# Shaping a minibinder against a bacterial 3-beta-hydroxysteroid dehydrogenase

A tyrosine on a loop of the target, bacterial 3-beta-hydroxysteroid dehydrogenase, marks a site rich in methionines and other nonpolar residues, with polar and charged groups among them. All structures and outcomes here are computed, not measured, with each mutation's effect inferred from a predicted interface.

Target sequence: MRHHAVLTRAGIGGQAARVFDFTDKVVLITGGASGLGASCSARFIAAGATVVLTDIDEPRGRALVGKLGGRARFMVHDVSDEARWSAVVAAIQAELGRLDVLVNSAGIGIMGTIEDTSLEDFRRVHAVNVEGVFLGCKAALPLLRRSARETGDASIINLSSVAGLRGAAKLAAYCASKGAVRLLSKSIALHCAERGDAVRCNSLHPSYIDTPMVHAMIEAAPDPARARKILERVSPAGRLGRPEEVAEVVLFLASPAASFLNGVELPIDGGTTAR

Starting binder, with 67 residues and two helices: MKKKKFKVESSEDAAFLGLMEGEGMKFFKKIYEELKDSDDEEDKKDAEISKYFIEQIQELYKEYMER

Here is the predicted structure of the unmutated complex.
């Protein structure tokens, strides 16, 4: 018989010697229709989870669910809307009965210096990047706590940025918002620990991750292969990160392997913040 | 002159460009200044590519701020 249910649930396949096994886990991913959120959605599905992905982009979200199959769900969701958060969590409880992982990946980036950024844009960034995370953690925590009583572990992962660790002159509002997520994550982590809840909360800080715009810029260059190599040298690792690499760390933070990680600010940056 | 087929459409693009306007821009300018007058053909290619990135990042930021 198997030694550990989590480690040995490979009884359904063994073929995928999975580093992480999320069979029977329920995962909620905001901003899940594109970018890092979509990579997380796909990776949790491949690891056996049931995934509820939410986004404001309904066509893209529904298309992704069609690709991911029967363990994926989609709900339209503006994360800055408190009533909508209540409805999303209620639907998860009614249909799935538990929530094991919350990934707060929804966010917006706005460029501008302190002089170029309007108060309106500053507020808009905070409504999504800060209030959206706050509302999500607040709304989901009772269900996460209840689920953790059954399994001994539940996890919140908040997507911040290296811009939440180090400043960038052209990202004033964005840096402010991502720094706020970093400290909010620590407050939530301590709250859960003090209550004796088995709910962990950590922030994740990606740097230069390859995107379609970056790819297009490289391909339009006079010598695309050379252009990629030169662009990649901005990172100490000499390359850009891949969305899948970020998703792997999200799965790690959500897994029992990370059971003593709580309130950490974890860079995924190829050494960018080490210097 | 080629028409550009890319622009800042996503939050991840905006965040990436904002980081590039800092450390990235400084890096490309250093490469360009070091290599632009070199006699080495490979150095000239690297300088040209660095100049391309400087110009594209500056243009994208300018267009973004005008929206």
């Amino acid at each position: 018989m198997r030694h550990h249910a989590v480690l040995t649930r490979a009884g359904i396949g063994g073929q995928a010697a999975r580093v992480f096994d999320f069979t029977d886990k329920v995962v909620l991913i905001t901003g899940g229709a594109s970018g890092l959120g979509a990579s997380c959605s796909a990776r949790f599905i491949a690891a056996g989870a049931t995934v509820v992905l939410t986004d404001i982009d309904e066509p893209r979200g529904r298309a992704l669910v069609g690709k991911l199959g029967g363990r994926a769900r989609f709900m339209v969701h503006d994360v800055s809307d408190e009533a909508r958060w209540s409805a999303v969590v209620a639907a998860i409880q009614a249909e799935l009965g538990r929530l094991d992982v919350l990934v707060n990946s929804a966010g917006i980036g706005i460029m501008g210096t302190i002089e170029d950024t309007s108060l309106e844009d500053f507020r808009r960034v905070h409504a999504v990047n800060v209030e959206g995370v706050f509302l999500g953690c607040k709304a989901a925590l009772p269900l996460l706590r209840r689920s953790a009583r059954e399994t001994g572990d539940a996890s919140i992962i908040n997507l911040s940025s290296v811009a939440g660790l180090r400043g960038a002159a052209k990202l004033a509002a964005y840096c402010a918002s991502k720094g706020a997520v970093r400290l909010l994550s620590k407050s939530i982590a301590l709250h859960c620990a003090e209550r004796g809840d088995a709910v962990r909360c950590n922030s994740l800080h990606p740097s230069y991750i390859d995107t379609p715009m970056v790819h297009a810029m490289i391909e339009a260059a006079p010598d695309p292969a050379r252009a990629r190599k030169i662009l990649e040298r901005v990172s100490p690792a000499g390359r850009l990160g891949r969305p899948e690499e970020v998703a792997e760390v999200v799965l790690f933070l959500a897994s029992p392997a990370a059971s003593f990680l709580n309130g950490v600010e974890l860079p995924i940056d190829g050494g960018t913040t080490a210097r | 002159m080629k028409k550009k087929k890319f622009k800042v459409e996503s939050s991840e693009d905006a965040a990436f460009l904002g980081l590039m306007e800092g450390e990235g821009m400084k890096f490309f300018k250093k490469i360009y200044e070091e290599l632009k007058d070199s006699d080495d053909e490979e150095d000239k290619k690297d300088a040209e590519i660095s100049k391309y990135f400087i110009e594209q990042i500056q243009e994208l930021y300018k267009e973004y701020m005008e929206r």

Mutations are always in the binder. Each design is built from and compared with the reference, the best design so far, initially the starting binder.

## Design 1: D13I/Y64T

Q: What happens with isoleucine in helix 1 and threonine in helix 2?

A: The pair is predicted to diminish binding greatly. Ile13 still touches target Met213 but cannot make aspartate's hydrogen bond to Thr211. Thr64 loses target Ile110 and a hydrogen bond to the Met111 backbone. Either loss could matter.

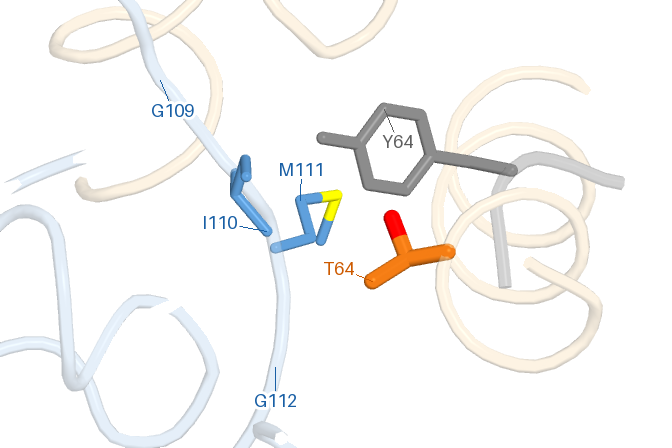
Y64T, with the old side chain gray, the new one orange, and target residues including Ile110 and Met111 blue. In every panel, a dashed line is a polar contact in that particular model; some don't hold up in repeat predictions, and the text doesn't count them.

## Design 2: A15E/L19W

Q: How do an acid and a large ring fare in helix 1?

A: They are predicted to boost binding, and this design becomes the reference. Glu15 keeps alanine's contact with target Tyr174 and reaches far enough to hydrogen-bond to Ser161. Trp19 stays against target Val162 and Tyr208, exchanging Leu171 for Ala168. Both may fill the site more fully.

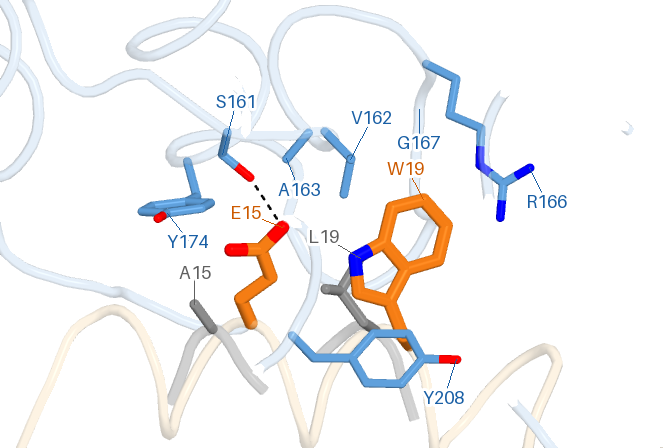
A15E/L19W with target Ser161, Val162, Tyr174 and Tyr208.

## Design 3: A14V/E21S/I31Y

Q: What if two helix 1 side chains grow and another shrinks?

A: The complex is predicted to be stabilized, and all three mutations enter the reference. Val14 extends alanine's packing from target Gly109 to Ile110 and Met111, plausibly burying more nonpolar surface. Tyr31 lies against target Ile230 and hydrogen-bonds to Arg233. The gain comes even though Ser21 gives up a salt bridge to target Lys170.

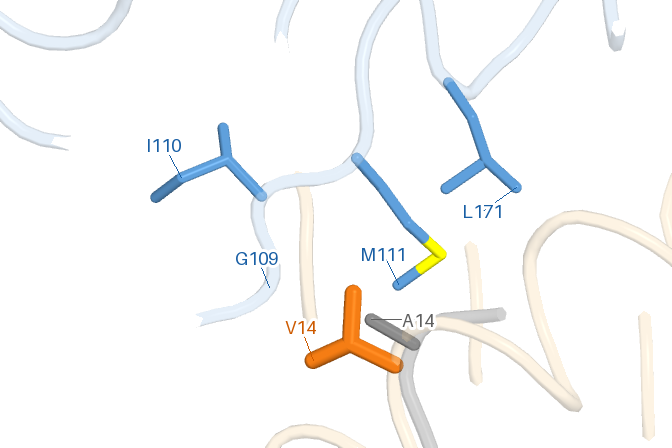
A14V beside target Gly109, Ile110 and Met111.

## Design 4: K7R/Y31R/F53E/M65R

Q: What do three arginines and a glutamate do?

A: They are predicted to destabilize the complex. Arg31 replaces the hydrogen bond to target Arg233 with a likely repulsion. Glu53 loses target Met217 and puts charge against nonpolar Ala227 and Leu231. Arg65 gains a salt bridge to target Asp116, apparently too little compensation, while binder position 7 stays peripheral.

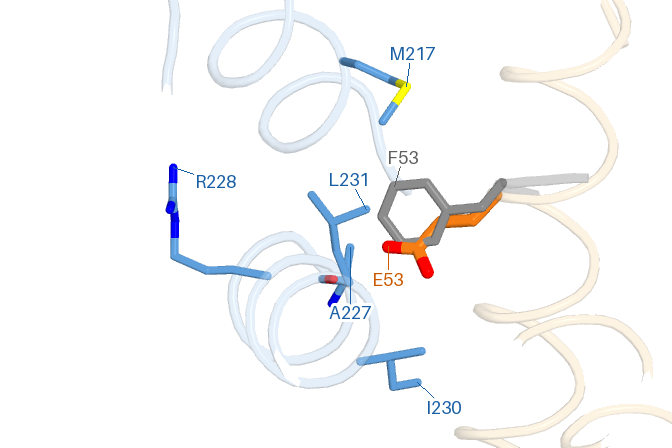
F53E with target Met217, Ala227 and Leu231.

## Design 5: F16W/Y31L/Q56V/L60T

Q: What follows from one larger ring and three smaller side chains?

A: Predicted binding is boosted, making this the reference. Trp16 keeps phenylalanine's contacts with target Tyr208, Met213, Val214 and Leu231 and adds Met217. Val56 and Thr60 in helix 2 also meet that methionine as binder Phe53 leaves it, so better enclosure may explain the gain. Leu31 drops the hydrogen bond to target Arg233, which appears dispensable.

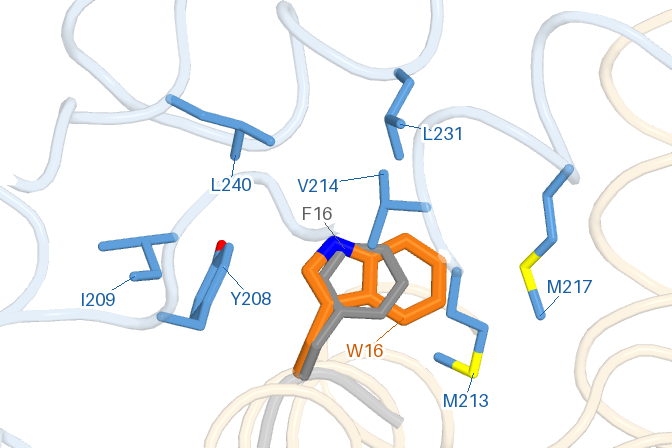
F16W among target Tyr208, Met213, Val214, Met217 and Leu231.

## Design 6: V14A/E15A/W19L

Q: What if three helix 1 positions return to their starting residues?

A: The reversal is predicted to diminish binding. Ala14 no longer reaches target Ile110 or Met111, Ala15 cannot hydrogen-bond to target Ser161 and Tyr174, and Leu19 trades target Ala163, Arg166 and Ala168 for Leu171. This supports the larger residues as a group without singling one out.

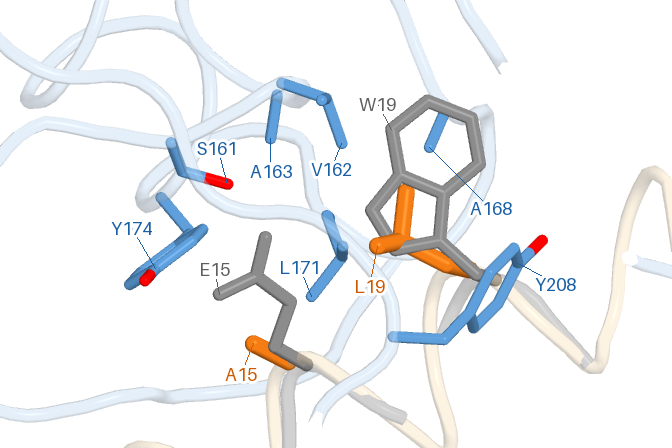
E15A/W19L with target Ser161, Ala168, Leu171 and Tyr174.

## Design 7: D13I/F27Q/E48R

Q: How does replacing two acids and a phenylalanine play out?

A: A large destabilization of the complex is predicted. Ile13 again forfeits the hydrogen bond to target Thr211. Gln27 keeps target Val234 but loses the ring's contact with Arg233, and Arg48 leaves target Pro222. The resemblance to design 1 suggests that binder Asp13 matters.

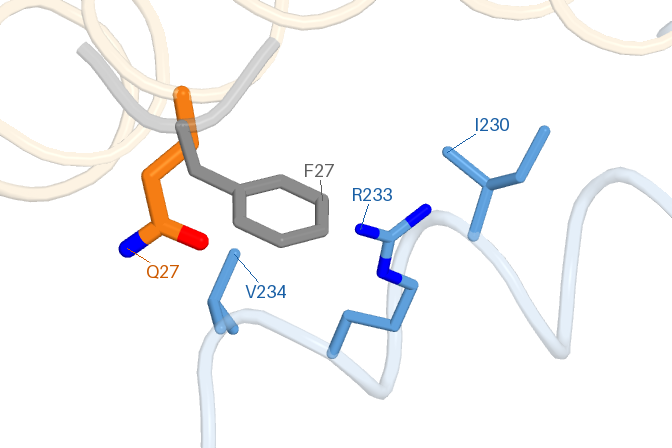
F27Q near target Ile230, Arg233 and Val234.

## Design 8: M20R/F27Y/F28V

Q: What if nonpolar residues in helix 1 become more polar or smaller?

A: Binding is predicted to diminish sharply. Arg20 loses target Tyr208 and Val234, Tyr27 only grazes target Arg233, and Val28 falls short of target Ile230, Leu231 and Val234. Together they probably uncover a hydrophobic patch.

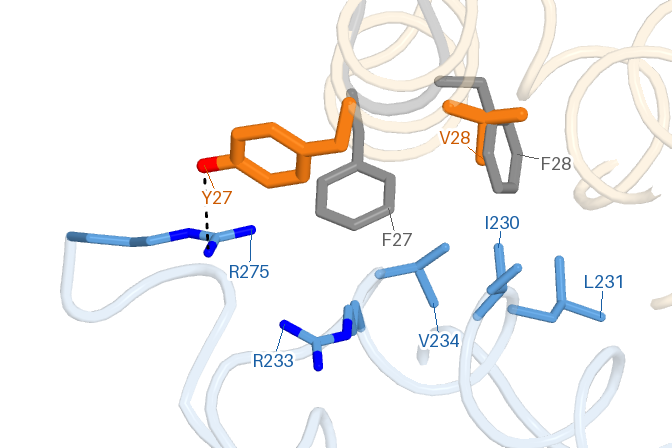
F27Y/F28V with target Ile230, Leu231, Arg233 and Val234.

## Design 9: S21R/L31K/Y61R/M65W

Q: What comes of three positive charges and a tryptophan?

A: They are predicted to destabilize the complex severely. Arg21 lies against target Met111 and Lys170, and Lys31 nears target Arg233, bringing like charges together. Arg61 loses tyrosine's packing with target Met111 and Lys170, while Trp65 leaves target Met111, Gly112 and Asp116 for Ile108. The whole binder shifts, which obscures individual effects.

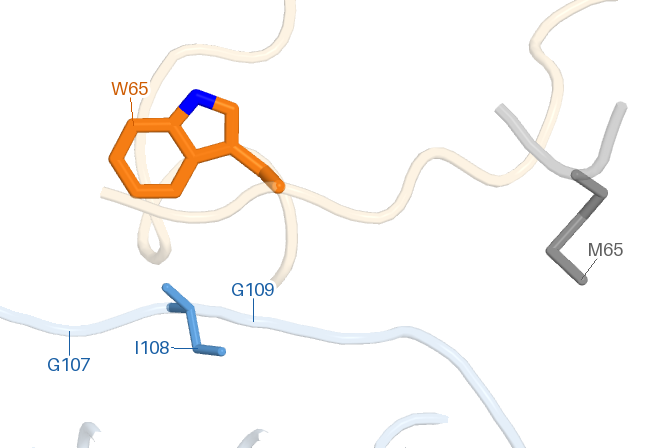
M65W near target Ile108, with the old binder laid onto the new pose.

## Design 10: W19F/I49R/T60W

Q: What about a smaller ring in helix 1 and more bulk in helix 2?

A: This set is predicted to diminish binding substantially. Phe19 loses target Val162, Arg166 and Tyr208, and Trp60 loses target Met217. Arg49 forms a salt bridge with target Asp223, but gives up Pro222 and Ala227 and is probably repelled by Arg226.

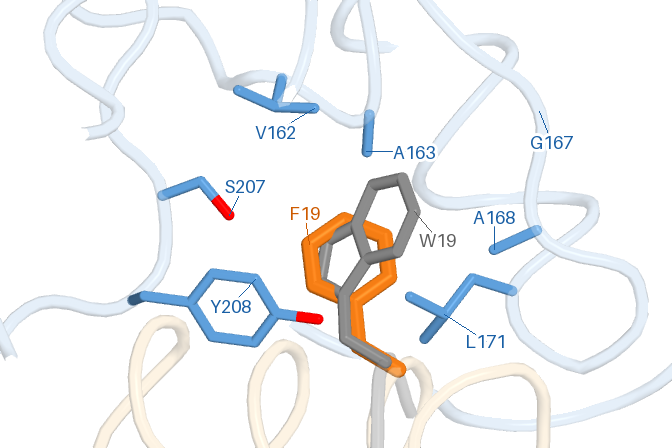
W19F with target Val162, Ala163, Ala168 and Tyr208.

## Design 11: V14Y/D46F/E48I

Q: What if valine becomes aromatic and two helix 2 acids turn nonpolar?

A: Predicted binding diminishes. Tyr14 touches the same target residues as valine, so its bulk adds no partners. Phe46 swaps a salt bridge with target Arg226 for packing, possibly a poor trade, and Ile48 hardly reaches target Pro222.

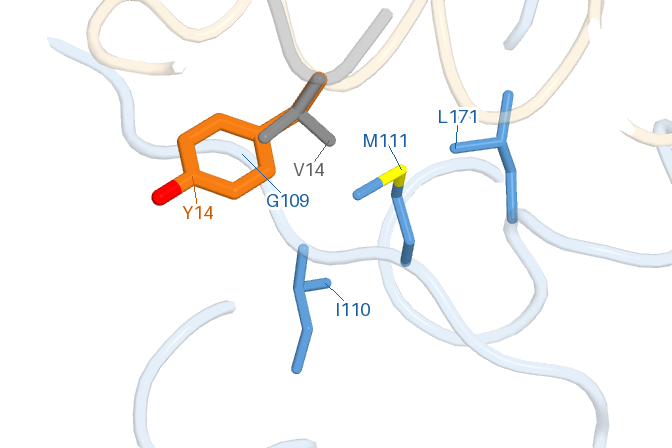
V14Y beside target Gly109, Ile110 and Met111.

## Design 12: F28Y/E42K/I49V/Y52T

Q: How do an added hydroxyl, a reversed charge and two shorter side chains combine?

A: The complex is predicted to be strongly destabilized. Thr52 loses tyrosine's hydrogen bond to the target Met217 backbone and its packing there and along Ala220 to Pro222. Val49 also loses target Pro222, and Lys42 turns a salt bridge with target Arg226 into likely repulsion. Tyr28 gains hydrogen bonds to the target backbone at Ile230 and Leu231 but loses Val234.

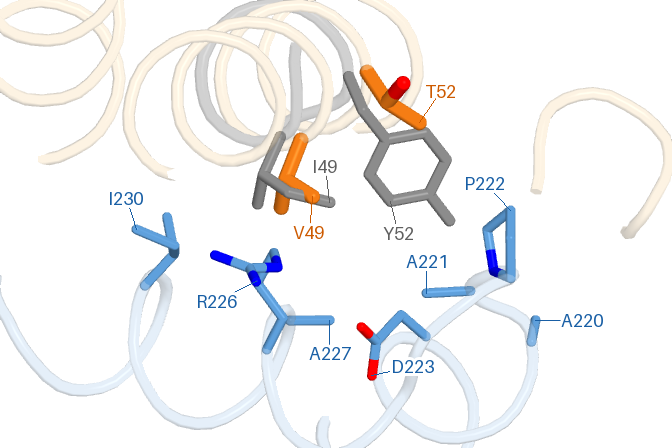
I49V/Y52T with target Ala220, Ala221, Pro222 and Arg226.

## Design 13: K4W/V8M/W16Y

Q: What do two loop mutations and a different helix 1 ring bring?

A: They are predicted to diminish binding. Tyr16, smaller and more polar than tryptophan, loses target Tyr208 and Met217, a plausible cause. In the loop, Trp4 loosens from target Ala220, while Met8 keeps valine's partners.

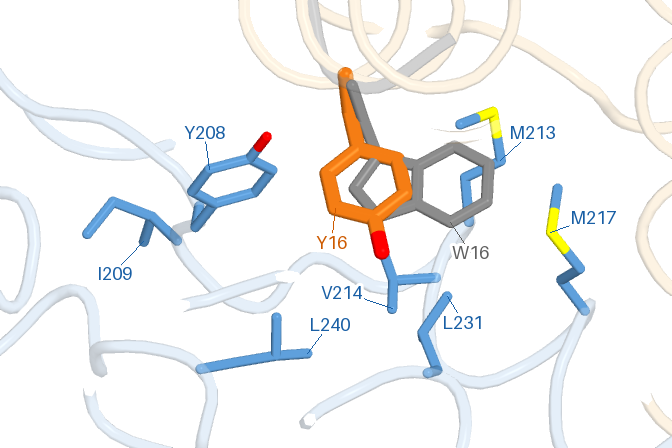
W16Y among target Tyr208, Val214, Met217 and Leu231.

## Design 14: F6Y/E15D/I49E

Q: What happens with a loop hydroxyl, a shorter acid and a new acid?

A: The prediction is a destabilized complex. Tyr6 loses target Ala220. Glu49 hydrogen-bonds to the target Asp223 backbone but leaves Ile230, which probably suits a nonpolar neighbour. Asp15 retains the hydrogen bonds to target Ser161 and Tyr174, so its contacts reveal no penalty.

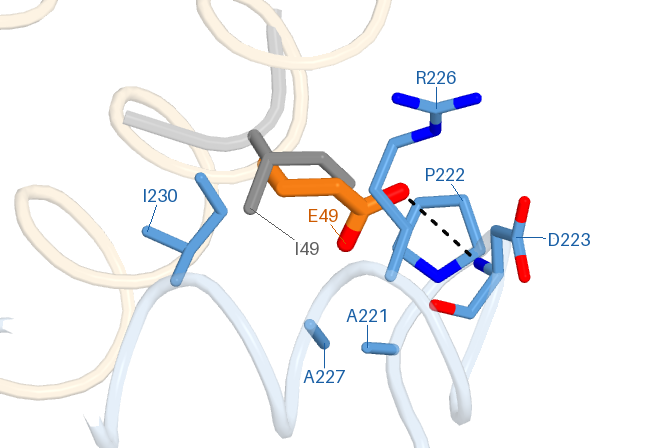
I49E with target Pro222, Asp223, Arg226 and Ile230.

## Design 15: D13L/W16A

Q: What if an acid and a ring in helix 1 both become aliphatic?

A: The pair is predicted to diminish binding greatly. Leu13 touches target Thr211, but its side chain cannot hydrogen-bond. Ala16 gives up nearly all of tryptophan's packing, probably leaving a hollow beside target Val214, Met217 and Leu231.

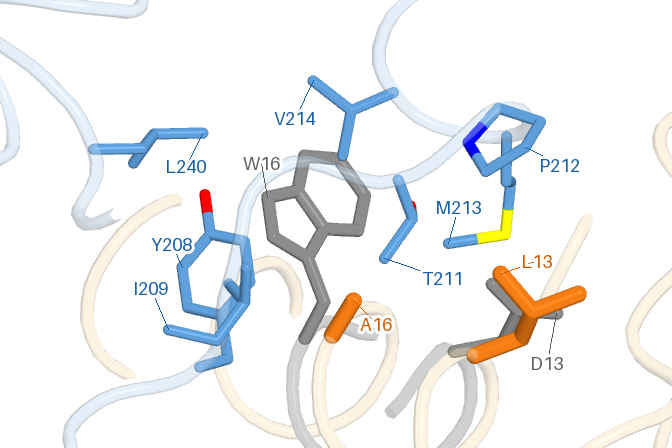
D13L/W16A with target Tyr208, Thr211, Met213 and Val214.

## Design 16: F6M/E12R/E15D/Y52F

Q: How do mutations spread over the loop and both helices fare?

A: Together they are predicted to destabilize the complex. Met6 trades target Ala220 for Met213, and Arg12 moves from target Ile209 to Leu36. Phe52, lacking a hydroxyl, loses the hydrogen bond and packing with target Met217, which may contribute. Asp15 again preserves glutamate's hydrogen bonds.

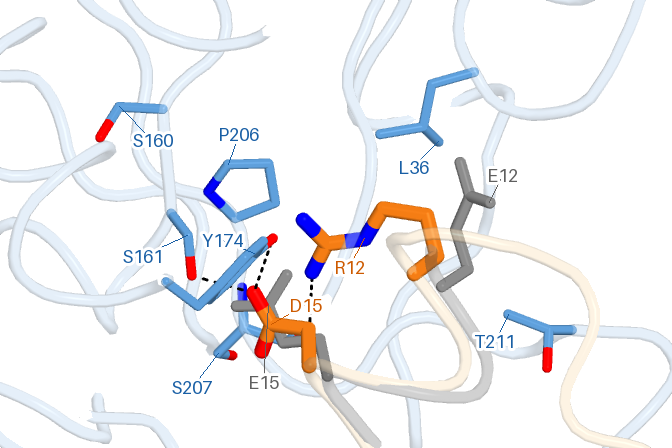
E12R/E15D with target Leu36, Ser161 and Tyr174.

## Design 17: K7T/E15Y/F53Y

Q: What is the effect of three hydroxyl-bearing side chains?

A: Binding is predicted to diminish. Tyr15 packs widely, including against target Val162 and Tyr208, but sacrifices the hydrogen bonds to Ser161 and Tyr174, which may be worth more. Tyr53 hydrogen-bonds to the target Ala227 backbone but loses Leu231, and binder Thr7 stays peripheral.

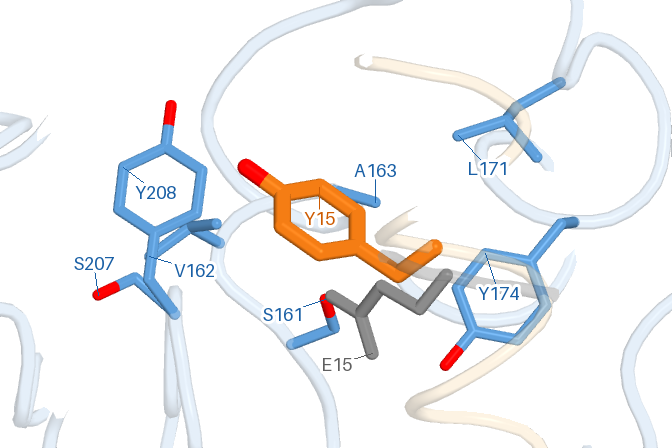
E15Y among target Ser161, Val162, Tyr174 and Tyr208.

## The resulting binder

Design 5 is the best overall. It carries A14V/A15E/F16W/L19W/E21S/I31L/Q56V/L60T, has a confidently modelled interface, and is predicted to boost binding greatly over the start.

Final sequence: MKKKKFKVESSEDVEWLGWMSGEGMKFFKKLYEELKDSDDEEDKKDAEISKYFIEVIQETYKEYMER

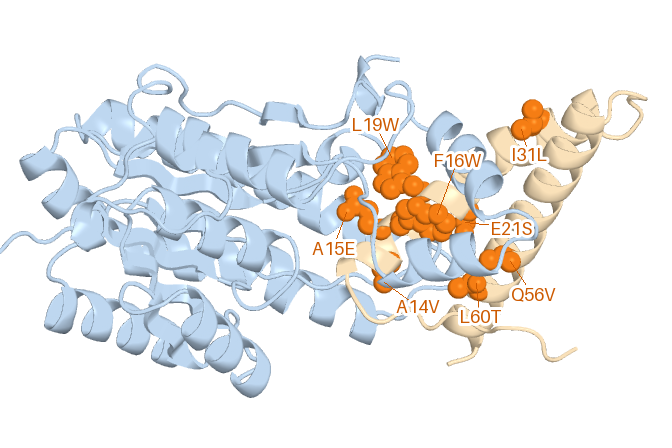
The final complex, with the target pale blue, the binder pale orange, and side chains that differ from the start as orange spheres.

## What this target wants from a binder

Every design changes several residues, so preferences at single positions are inferences.

In helix 1, the predictions favor hydrogen-bonding acids amid nonpolar packing: Asp13 for target Thr211, and Glu15 for target Ser161 and Tyr174. Broad rings at Trp16 and Trp19 both meet target Tyr208, compact Val14 fits target Gly109 to Met111, and Met20, Phe27 and Phe28 cover target Val234.

In helix 2, they favor nonpolar Ile49 and Phe53 against target Ala227, with Tyr52, Val56 and Thr60 around target Met217. Acids at binder positions 42 and 46 pair with target Arg226, and Tyr61 and Tyr64 rest on target Met111.

The predictions disfavor removing those acids, shrinking the large rings, putting charge into nonpolar contacts, and adding positive charge near target Arg226 or Arg233. A new salt bridge or hydrogen bond often fails to offset lost packing.